Interviewer: The starting design is a 70-residue minibinder against a cyclophilin-like domain-containing protein from Paracoccaceae.

The target sequence is: MASRSPGWNRSAMPITSADPATLSRRGFLIGLTWAASYAFTAPAMARETPMRMTCRFAGQAFTVRLNDSPAARDLFALLPLDLRIEDYAHNEKIAYLPRKLTEEGAGPFGDEAAGHVCTYAPWGNLVFFHAPYRYSRGLIRLGRIEGGIAPLPLRGTYPLGLTRIG

The starting binder is: SDEEREKYYEYLRMDYANLVEAYERFVAALEAAGGDLEDEAVEEAGAQFEYARNQFLTILASYIEFERRQ

Predicted starting complex, target first:
Amino acid sequence: MASRSPGWNRSAMPITSADPATLSRRGFLIGLTWAASYAFTAPAMARETPMRMTCRFAGQAFTVRLNDSPAARDLFALLPLDLRIEDYAHNEKIAYLPRKLTEEGAGPFGDEAAGHVCTYAPWGNLVFFHAPYRYSRGLIRLGRIEGGIAPLPLRGTYPLGLTRIG
Amino acid sequence: SDEEREKYYEYLRMDYANLVEAYERFVAALEAAGGDLEDEAVEEAGAQFEYARNQFLTILASYIEFERRQ
């Protein structure tokens, strides 16, 4: 004889004076109207000039377009920086920062790709991915490299200069 | 080619060495914490072990695909 959970025989109990179907329809439509109005006004703020920095090492330079995350703003406020860039794994170069960046808003992200720039919170560094990678807990994406990444696979340790653009 | 294969071996050795080092640090942290998996140092070392593992798995997958194409 099989035992049964008590929840299998739940009786339907309508909510009395505030019919859920009626209230849901009215609340749903009002919510959609507010969301649509707010969405129309938000784009103006999203058009702010993106933060960008020039990265120089090994006699070459490239630009990183920083995203609008708290960590990216935290990095931008630290610039300019003179660091050292070195290899860690087959797919990345790293440079240790003078302090850790904020982890505000950290969380998993998708669409990992060569050219992403991150901080790895446990080490307090910048990570320049120059080949495919997989998200790991502790990574926070700061932006992406604009254009080619050809200098980054060059093995070695170099002085690294980081400066704001504009 | 044999040159390409040697490059994959170099990458595999490098990422595997990182993985072994991260594993050893994780074990040491766990021993220092008396086996407490919720200890902050253990959690941090575990995250670093995960990180090294993911980079090794990435190059391993690339190498397997390379050999399939031969």
């Amino acid at each position: 004889m099989a035992s049964r959970s008590p929840g299998w025989n739940r009786s339907a109990m309508p909510i009395t004076s505030a019919d859920p179907a009626t209230l849901s329809r009215r609340g749903f439509l009002i919510g959609l109207t507010w969301a649509a109005s707010y969405a129309f006004t938000a784009p103006a703020m999203a058009r702010e000039t993106p933060m960008r920095m020039t990265c120089r090492f090994a006699g070459q330079a490239f630009t990183v377009r920083l995203n609008d995350s708290p960590a990216a703003r935290d990095l931008f406020a630290l610039l300019p920086l003179d660091l050292r860039i070195e290899d860690y794994a087959h797919n990345e170069k790293i440079a240790y920062l003078p302090r850790k960046l904020t982890e505000e808003g950290a969380g998993p992200f998708g669409d990992e790709a060569a050219g992403h720039v991150c901080t790895y919170a446990p080490w307090g560094n910048l990570v320049f991915f120059h080949a495919p990678y997989r998200y790991s807990r502790g990574l926070i994406r700061l932006g992406r490299i604009e254009g080619g990444i050809a200098p980054l696979p060059l093995r070695g340790t170099y002085p690294l200069g980081l400066t704001r653009i504009g | 080619s044999d040159e390409e294969r040697e490059k994959y071996y170099e990458y595999l050795r490098m990422d595997y060495a990182n993985l072994v080092e991260a594993y050893e640090r994780f074990v040491a942290a766990l021993e220092a914490a008396g086996g407490d998996l919720e200890d902050e140092a253990v959690e941090e070392a575990g995250a670093q072990f995960e990180y090294a593992r993911n980079q090794f798995l990435t190059i391993l997958a690339s190498y397997i695909e390379f050999e399939r194409r031969q």

How does it sit?

Designer: Every structure and binding effect we discuss is computed rather than measured. Two binder helices meet the target. On the first, Tyr11, Met14, Asp15 and Asn18 cover the target's Tyr88, Ala89 and His90. On the second, Tyr51 lies among target Tyr88, Glu92, Tyr120, Ser136 and Leu139. To one side of it, Gln48 rests against target Tyr120 and Trp123; to the other, Thr58 and Ile59 meet target His90.

Interviewer: Is binding diminished when the binder carries Gln55Tyr and Leu57Ile?

Designer: Yes, predicted binding falls sharply. Gln55 lies against target Ala89 and hydrogen-bonds to Asn91, while Leu57 only grazes target Arg134. A bulky tyrosine may not fit there, but this design has no reliable pose, and neither substitution is tested alone.

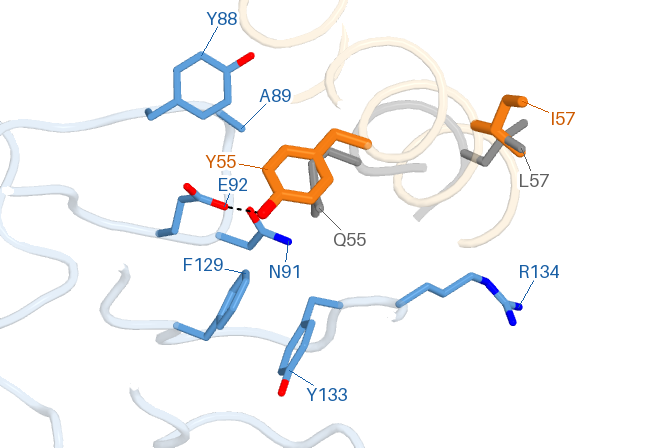
Gln55Tyr and Leu57Ile near target Ala89, Asn91 and Arg134, with old side chains gray, new ones orange and target residues blue. Here and below, any dashes link polar atoms that lie close in one sampled model; some don't hold up in repeat predictions, and the text doesn't count them.

Interviewer: What happens to binding with Tyr51Gln?

Designer: It likely goes down. The binder adopts a different pose, in which glutamine still hydrogen-bonds to target Glu92 and contacts Tyr88, but loses Tyr120, Ser136 and Leu139. That suggests the ring's broad packing matters beyond its hydrogen bond.

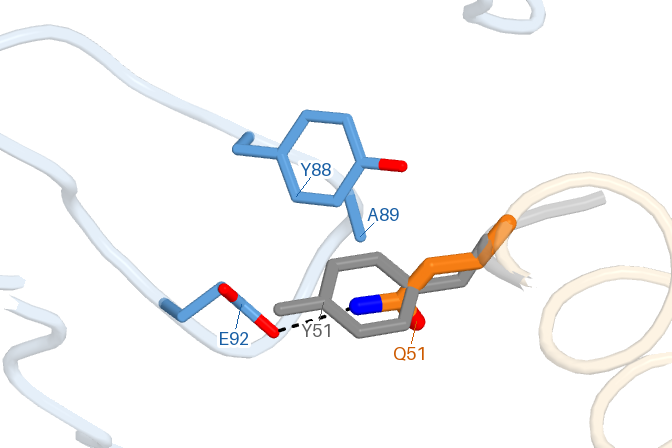
Tyr51Gln with target Tyr88, Ala89 and Glu92.

Interviewer: If Glu40Asp were the only difference from the running best, would binding remain the same?

Designer: Yes, it is predicted to stay about the same. The pose shifts, but neither acid makes lasting contact with the target. The starting design remains the running best.

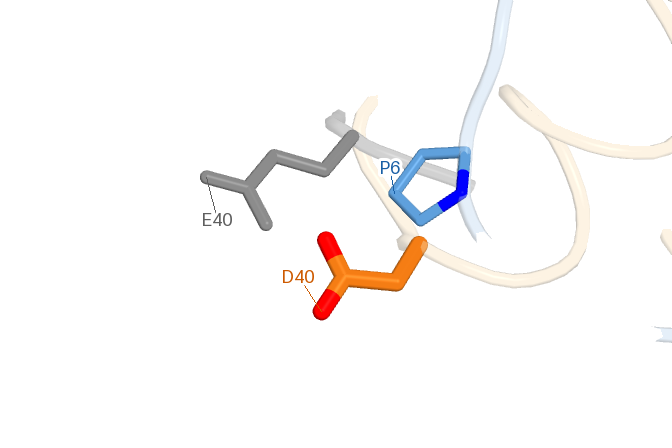
Glu40Asp with the target's Pro6.

Interviewer: With Leu57Glu and Thr58Val, should we expect the binder to improve?

Designer: Yes, improvement is expected, and both carry forward. Glu57 forms a salt bridge with target Arg134, whose positive charge leucine cannot complement. Position 58 trades a hydroxyl for a methyl and moves from target His90 to Tyr133. In the shifted pose, binder Asn54 and Gln55 also engage Arg134, though Asn54 loses its hydrogen bond to the backbone of target Tyr135. The gain belongs to the pair.

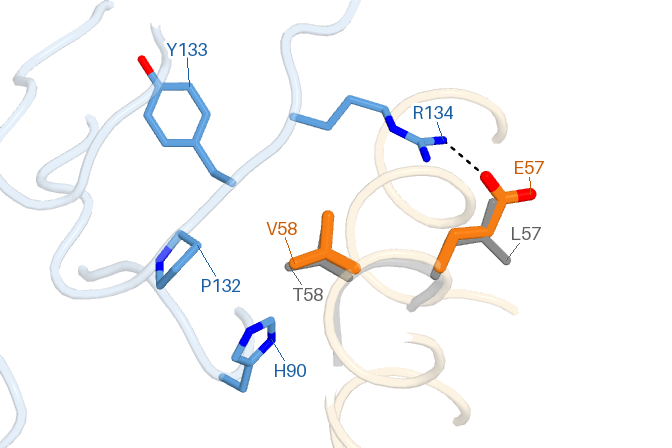
Leu57Glu and Thr58Val with target His90, Pro132, Tyr133 and Arg134.

Interviewer: Do Asn54Gln and Glu57Leu diminish binding relative to that new running best?

Designer: Yes, modelled binding is diminished. Leucine gives up the salt bridge to target Arg134. Asn54 lies against that arginine and hydrogen-bonds to target Ser136, whereas the longer glutamine only brushes their loop. Either loss could contribute.

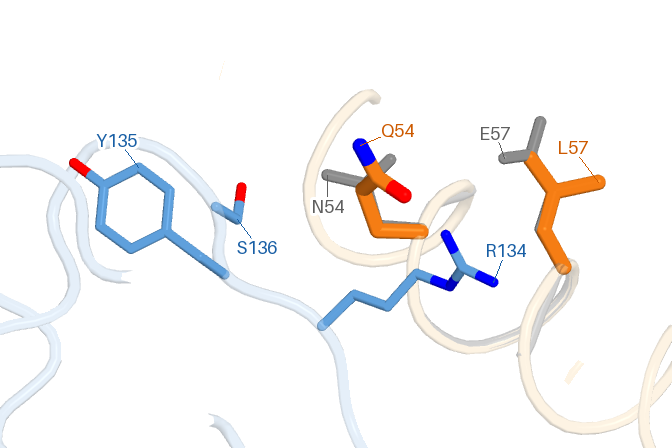
Asn54Gln and Glu57Leu with target Arg134, Tyr135 and Ser136.

Interviewer: What becomes of binding with Asp15Glu and Glu43Val?

Designer: It likely drops. Glu15 keeps aspartate's contacts, including the hydrogen bonds to target His90, and position 43 has no stable contact either way. Binder Asn18 comes away from target Tyr88, perhaps to accommodate the longer acid, but the contacts offer little further explanation.

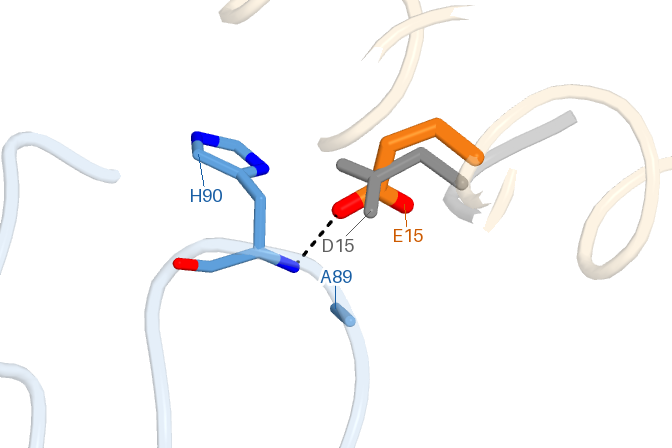
Asp15Glu with target Ala89 and His90.

Interviewer: If only Gln48Lys and Gln55Asp differed from the running best, would binding hold steady?

Designer: Yes, it is expected to stay much the same. Lys48 loses a hydrogen bond to target Trp123 but lies against both that ring and Pro122. Asp55 gives up hydrogen bonds to target Asn91 and the Arg134 backbone, and brings a negative charge close to target Glu92. A gain may offset a loss, or both effects may be small. Neither substitution is kept.

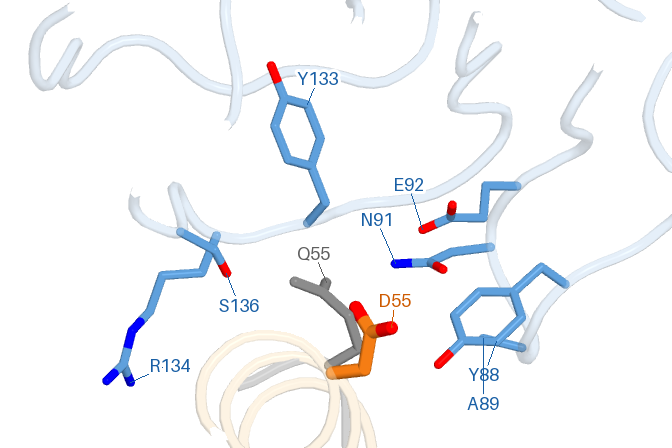
Gln55Asp with target Ala89, Asn91, Glu92 and Arg134.

Interviewer: Should we expect improvement from Glu44Asp with Asn54Gln?

Designer: No, expect a steep decline. Asp44 loses a faint contact with target Pro122, and Gln54 again lacks the hydrogen bond to target Ser136. The pose shifts, and binder Gln55 releases the backbone of target Arg134. Both designs containing Gln54 fare worse, suggesting that this loop suits the shorter amide, although neither isolates it.

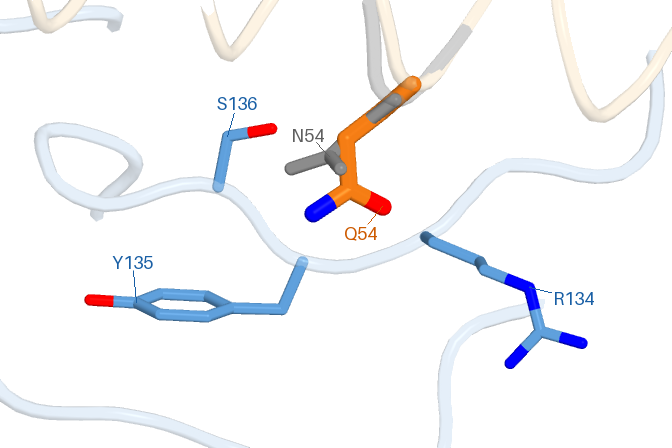
Asn54Gln with target Arg134, Tyr135 and Ser136.

Interviewer: Is binding diminished with Glu57Asp and Ile59Tyr?

Designer: Yes, it is predicted to be far weaker. Aspartate keeps the charge but seems too short for the salt bridge, only skimming target Arg134. Tyr59 contacts target His90 as isoleucine does, though its bulk may contribute to the accompanying shift in pose.

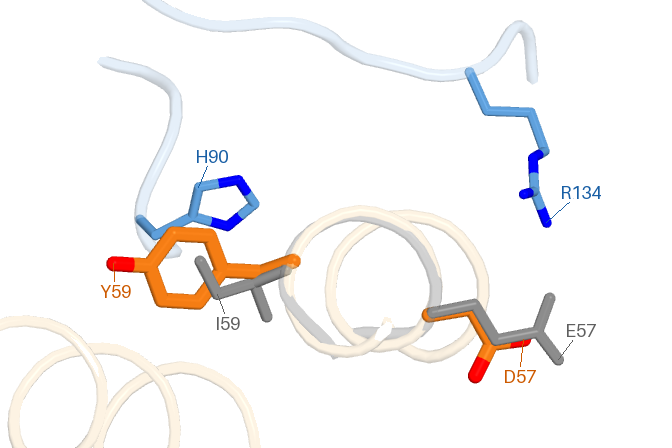
Glu57Asp and Ile59Tyr with target His90 and Arg134.

Interviewer: What happens with Tyr51Val and Ile59Lys?

Designer: Binding likely goes down a long way. No dependable pose emerges, so the new contacts are unknown. Valine presumably cannot fill tyrosine's space, and its side chain cannot hydrogen-bond to target Glu92. Lysine adds a charge where isoleucine offers target His90 a nonpolar surface.

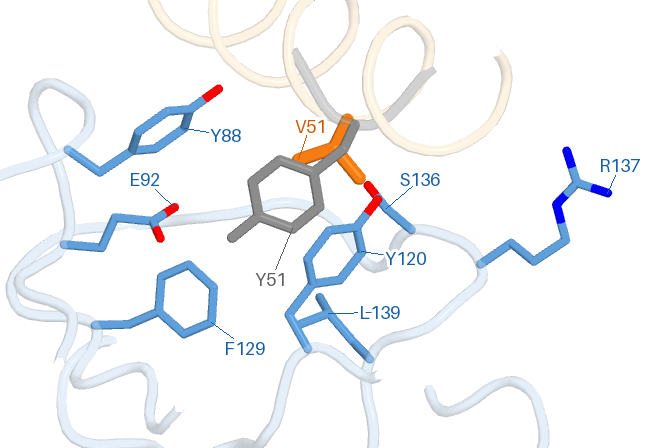
Tyr51Val with target Tyr88, Glu92, Tyr120 and Leu139.

Interviewer: If Met14Glu were the sole change, would binding remain the same?

Designer: No, predicted binding would decrease. Methionine rests against target Ala89 and Arg155. Glutamate keeps the Ala89 contact and forms a salt bridge with Arg155, while the pose shifts. That bridge may not repay the cost of stripping water from a charge and losing methionine's nonpolar packing.

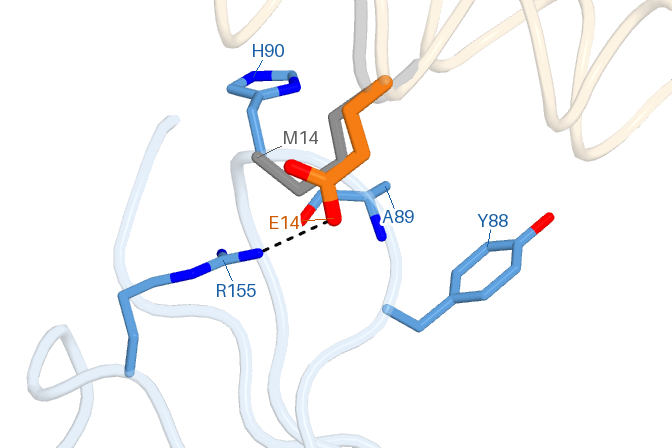
Met14Glu with target Ala89, His90 and Arg155.

Interviewer: If we introduced Gln48Ile, should the binder improve?

Designer: Yes, improvement is expected, and this becomes the running best. Glutamine contacts and hydrogen-bonds to target Trp123, whereas isoleucine nestles against Tyr120, Pro122 and Trp123 together. Those rings appear to reward nonpolar coverage more than a hydrogen bond. Elsewhere, binder Glu10 gains a salt bridge to target Arg155, which may also help.

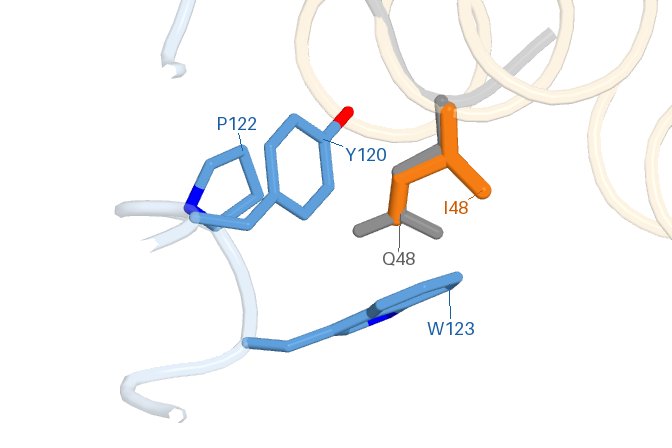
Gln48Ile with target Tyr120, Pro122 and Trp123.

Interviewer: Does Asp15Leu diminish binding?

Designer: Yes, severely in the prediction, and the binder has no trustworthy placement. Asp15 hydrogen-bonds to both the backbone and side chain of target His90. Leucine has a similar branched shape but no polar tip, so those bonds probably help anchor the first helix.

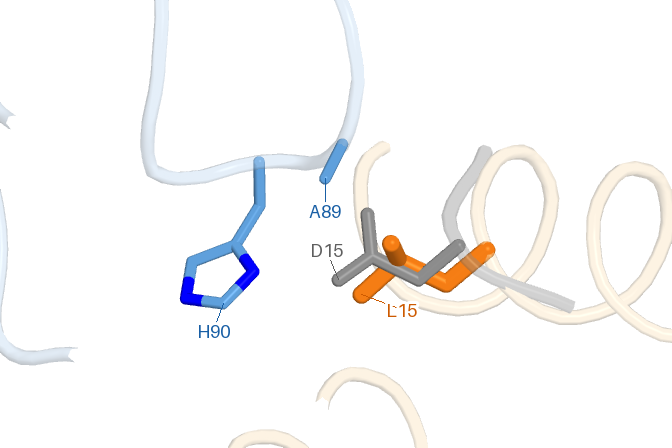
Asp15Leu with target Ala89 and His90.

Interviewer: And what happens with Glu10Asp and Asp15Pro?

Designer: Binding likely falls steeply. The shorter Asp10 loses the bridge to target Arg155. Pro15 touches target Ala89 but loses His90, and proline can also distort a helix. New contacts from binder Met14 to target Asp87 and Tyr88 apparently cannot compensate.

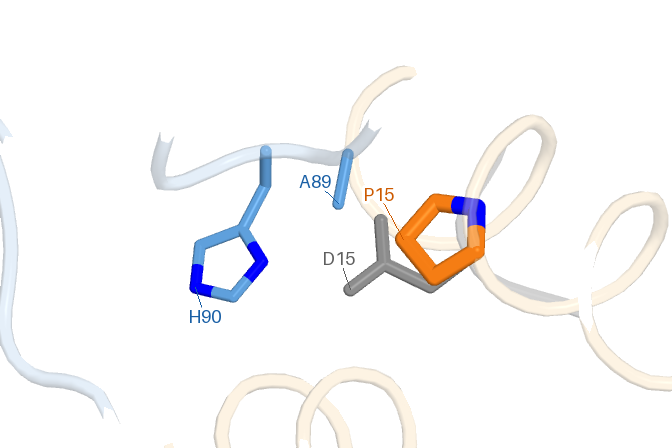
Asp15Pro with target Ala89 and His90.

Interviewer: Would binding stay the same with just Met14Val and Ile48Ser?

Designer: No, it is expected to decrease. Val14 keeps target Ala89 but no longer reaches Arg155. Ser48 makes hydrogen bonds with target Tyr120 and Trp123, yet packs only against the latter. The pose shifts, and binder Glu10 loses its salt bridge. The smaller side chains probably cover too little surface.

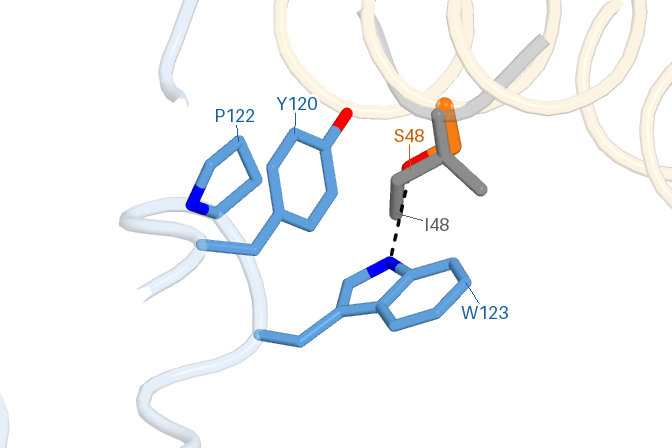
Ile48Ser with target Tyr120, Pro122 and Trp123.

Interviewer: Should we expect a gain from Ile48Gln and Val58Thr?

Designer: No, expect a large decline. Both restore starting residues. Gln48 regains its hydrogen bond to target Trp123 but loses Pro122, and Thr58 leaves target Tyr133 and Arg134 for His90. As the pose shifts, binder Glu10 loses its bridge, and Gln55 swaps the target's Arg134 backbone for Glu92. This fits a preference for nonpolar side chains at both positions, though position 58 is never changed alone.

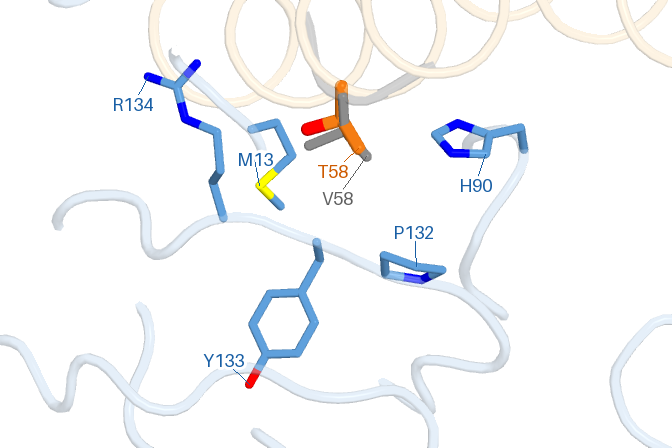
Val58Thr with target His90, Pro132, Tyr133 and Arg134.

Interviewer: Is binding diminished by Ile59Leu?

Designer: No, predicted binding is essentially unchanged. Both isomers lean on target His90, so the exact branching seems unimportant here. The running best keeps isoleucine.

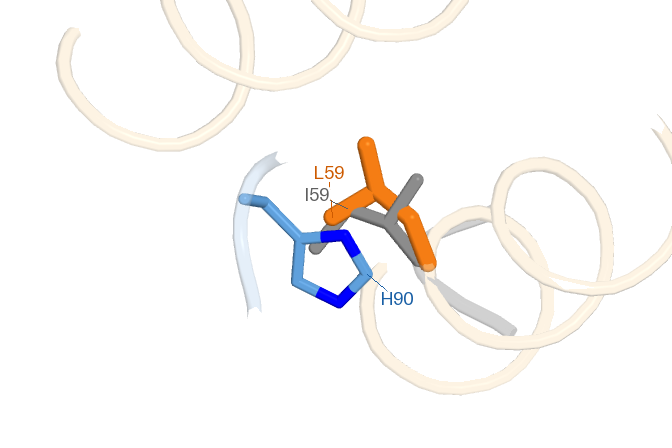
Ile59Leu with target His90.

Interviewer: What happens to binding with Ala47Asp and Gln55Thr?

Designer: It likely goes up, and both substitutions carry forward. Asp47 keeps the backbone hydrogen bond with target Tyr120 and adds a salt bridge to Arg137, which binder Glu50 relinquishes. Thr55 loses glutamine's hydrogen bonds and only brushes target Ala89, His90 and Asn91. Binder Glu10's bridge also disappears. Asp47 may be the better-placed partner for Arg137, but the contacts do not fully explain the gain, and neither substitution can take sole credit.

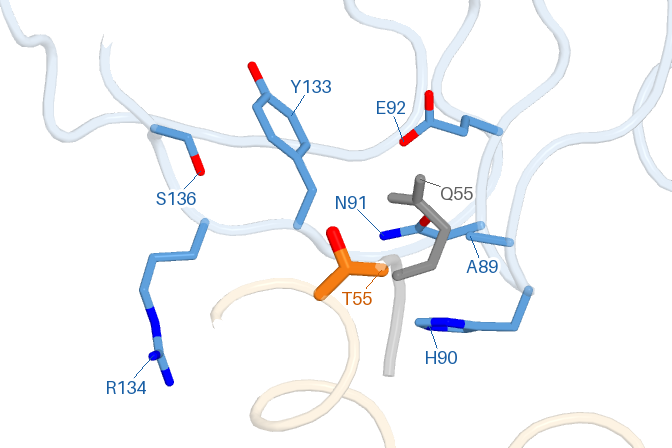
Gln55Thr with target Ala89, His90, Asn91 and Arg134.

Interviewer: If Met14Glu and Glu57Leu were the only differences from that running best, would binding remain the same?

Designer: Yes, computed binding is about the same, and neither is kept. Glu14 replaces methionine's packing against target Arg155 with a salt bridge, while Leu57 loses the bridge to target Arg134. The pose shifts, and binder Asn54 also loses Arg134. Each substitution appears in an earlier design that fares worse, so their effects may depend on the surrounding sequence; the contacts do not settle why.

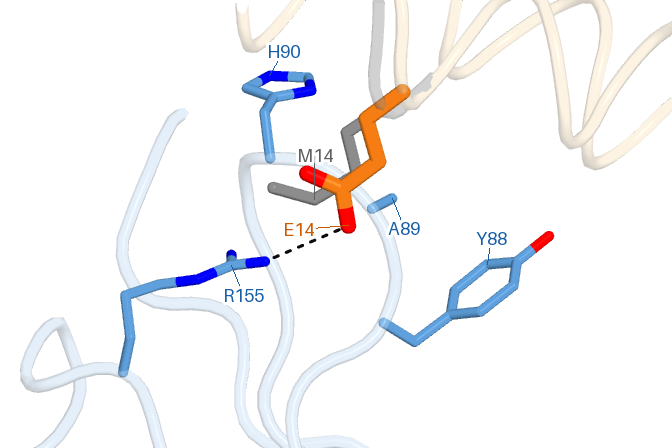
Met14Glu with target Tyr88, Ala89, His90 and Arg155.

Interviewer: Which design is best overall?

Designer: The one carrying Ala47Asp, Gln48Ile, Gln55Thr, Leu57Glu and Thr58Val. It is predicted to bind far better than the start, with a confidently modelled interface.

Its sequence is: SDEEREKYYEYLRMDYANLVEAYERFVAALEAAGGDLEDEAVEEAGDIFEYARNTFEVILASYIEFERRQ

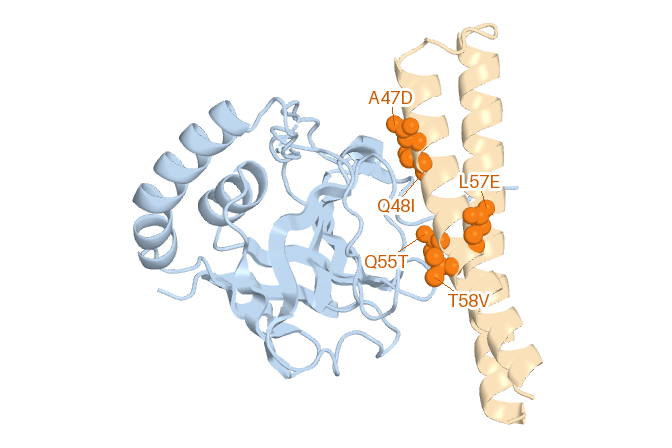
The whole final complex, with the target pale blue, the binder pale orange and side chains that differ from the start as orange spheres.

Interviewer: So what does this target want from a binder?

Designer: The predictions favor two anchors: an aspartate at binder position 15, hydrogen-bonding to target His90, and a tyrosine at 51, packing among target Tyr88, Tyr120 and Leu139 while hydrogen-bonding to Glu92. Around them, they favor nonpolar side chains: isoleucine at 48 against target Tyr120, Pro122 and Trp123, isoleucine or leucine at 59 against His90, and, less consistently, methionine at 14 against Ala89 and Arg155.

Along the target loop from Tyr133 to Arg137, the evidence comes from paired substitutions and is less certain. There the predictions favor binder Asp47 facing Arg137, Glu57 reaching Arg134, Asn54 hydrogen-bonding to Ser136, and Val58 resting on Tyr133. Threonine is accommodated at 55 alongside Asp47.

They disfavor removing the polar group at 15, replacing the ring at 51, or putting glutamine or serine at 48. Designs that lengthen 54, shorten the acid at 57, or place tyrosine at 55 or 59 also fare poorly. An added hydrogen bond or salt bridge is no assurance of better predicted binding, especially where it displaces nonpolar packing.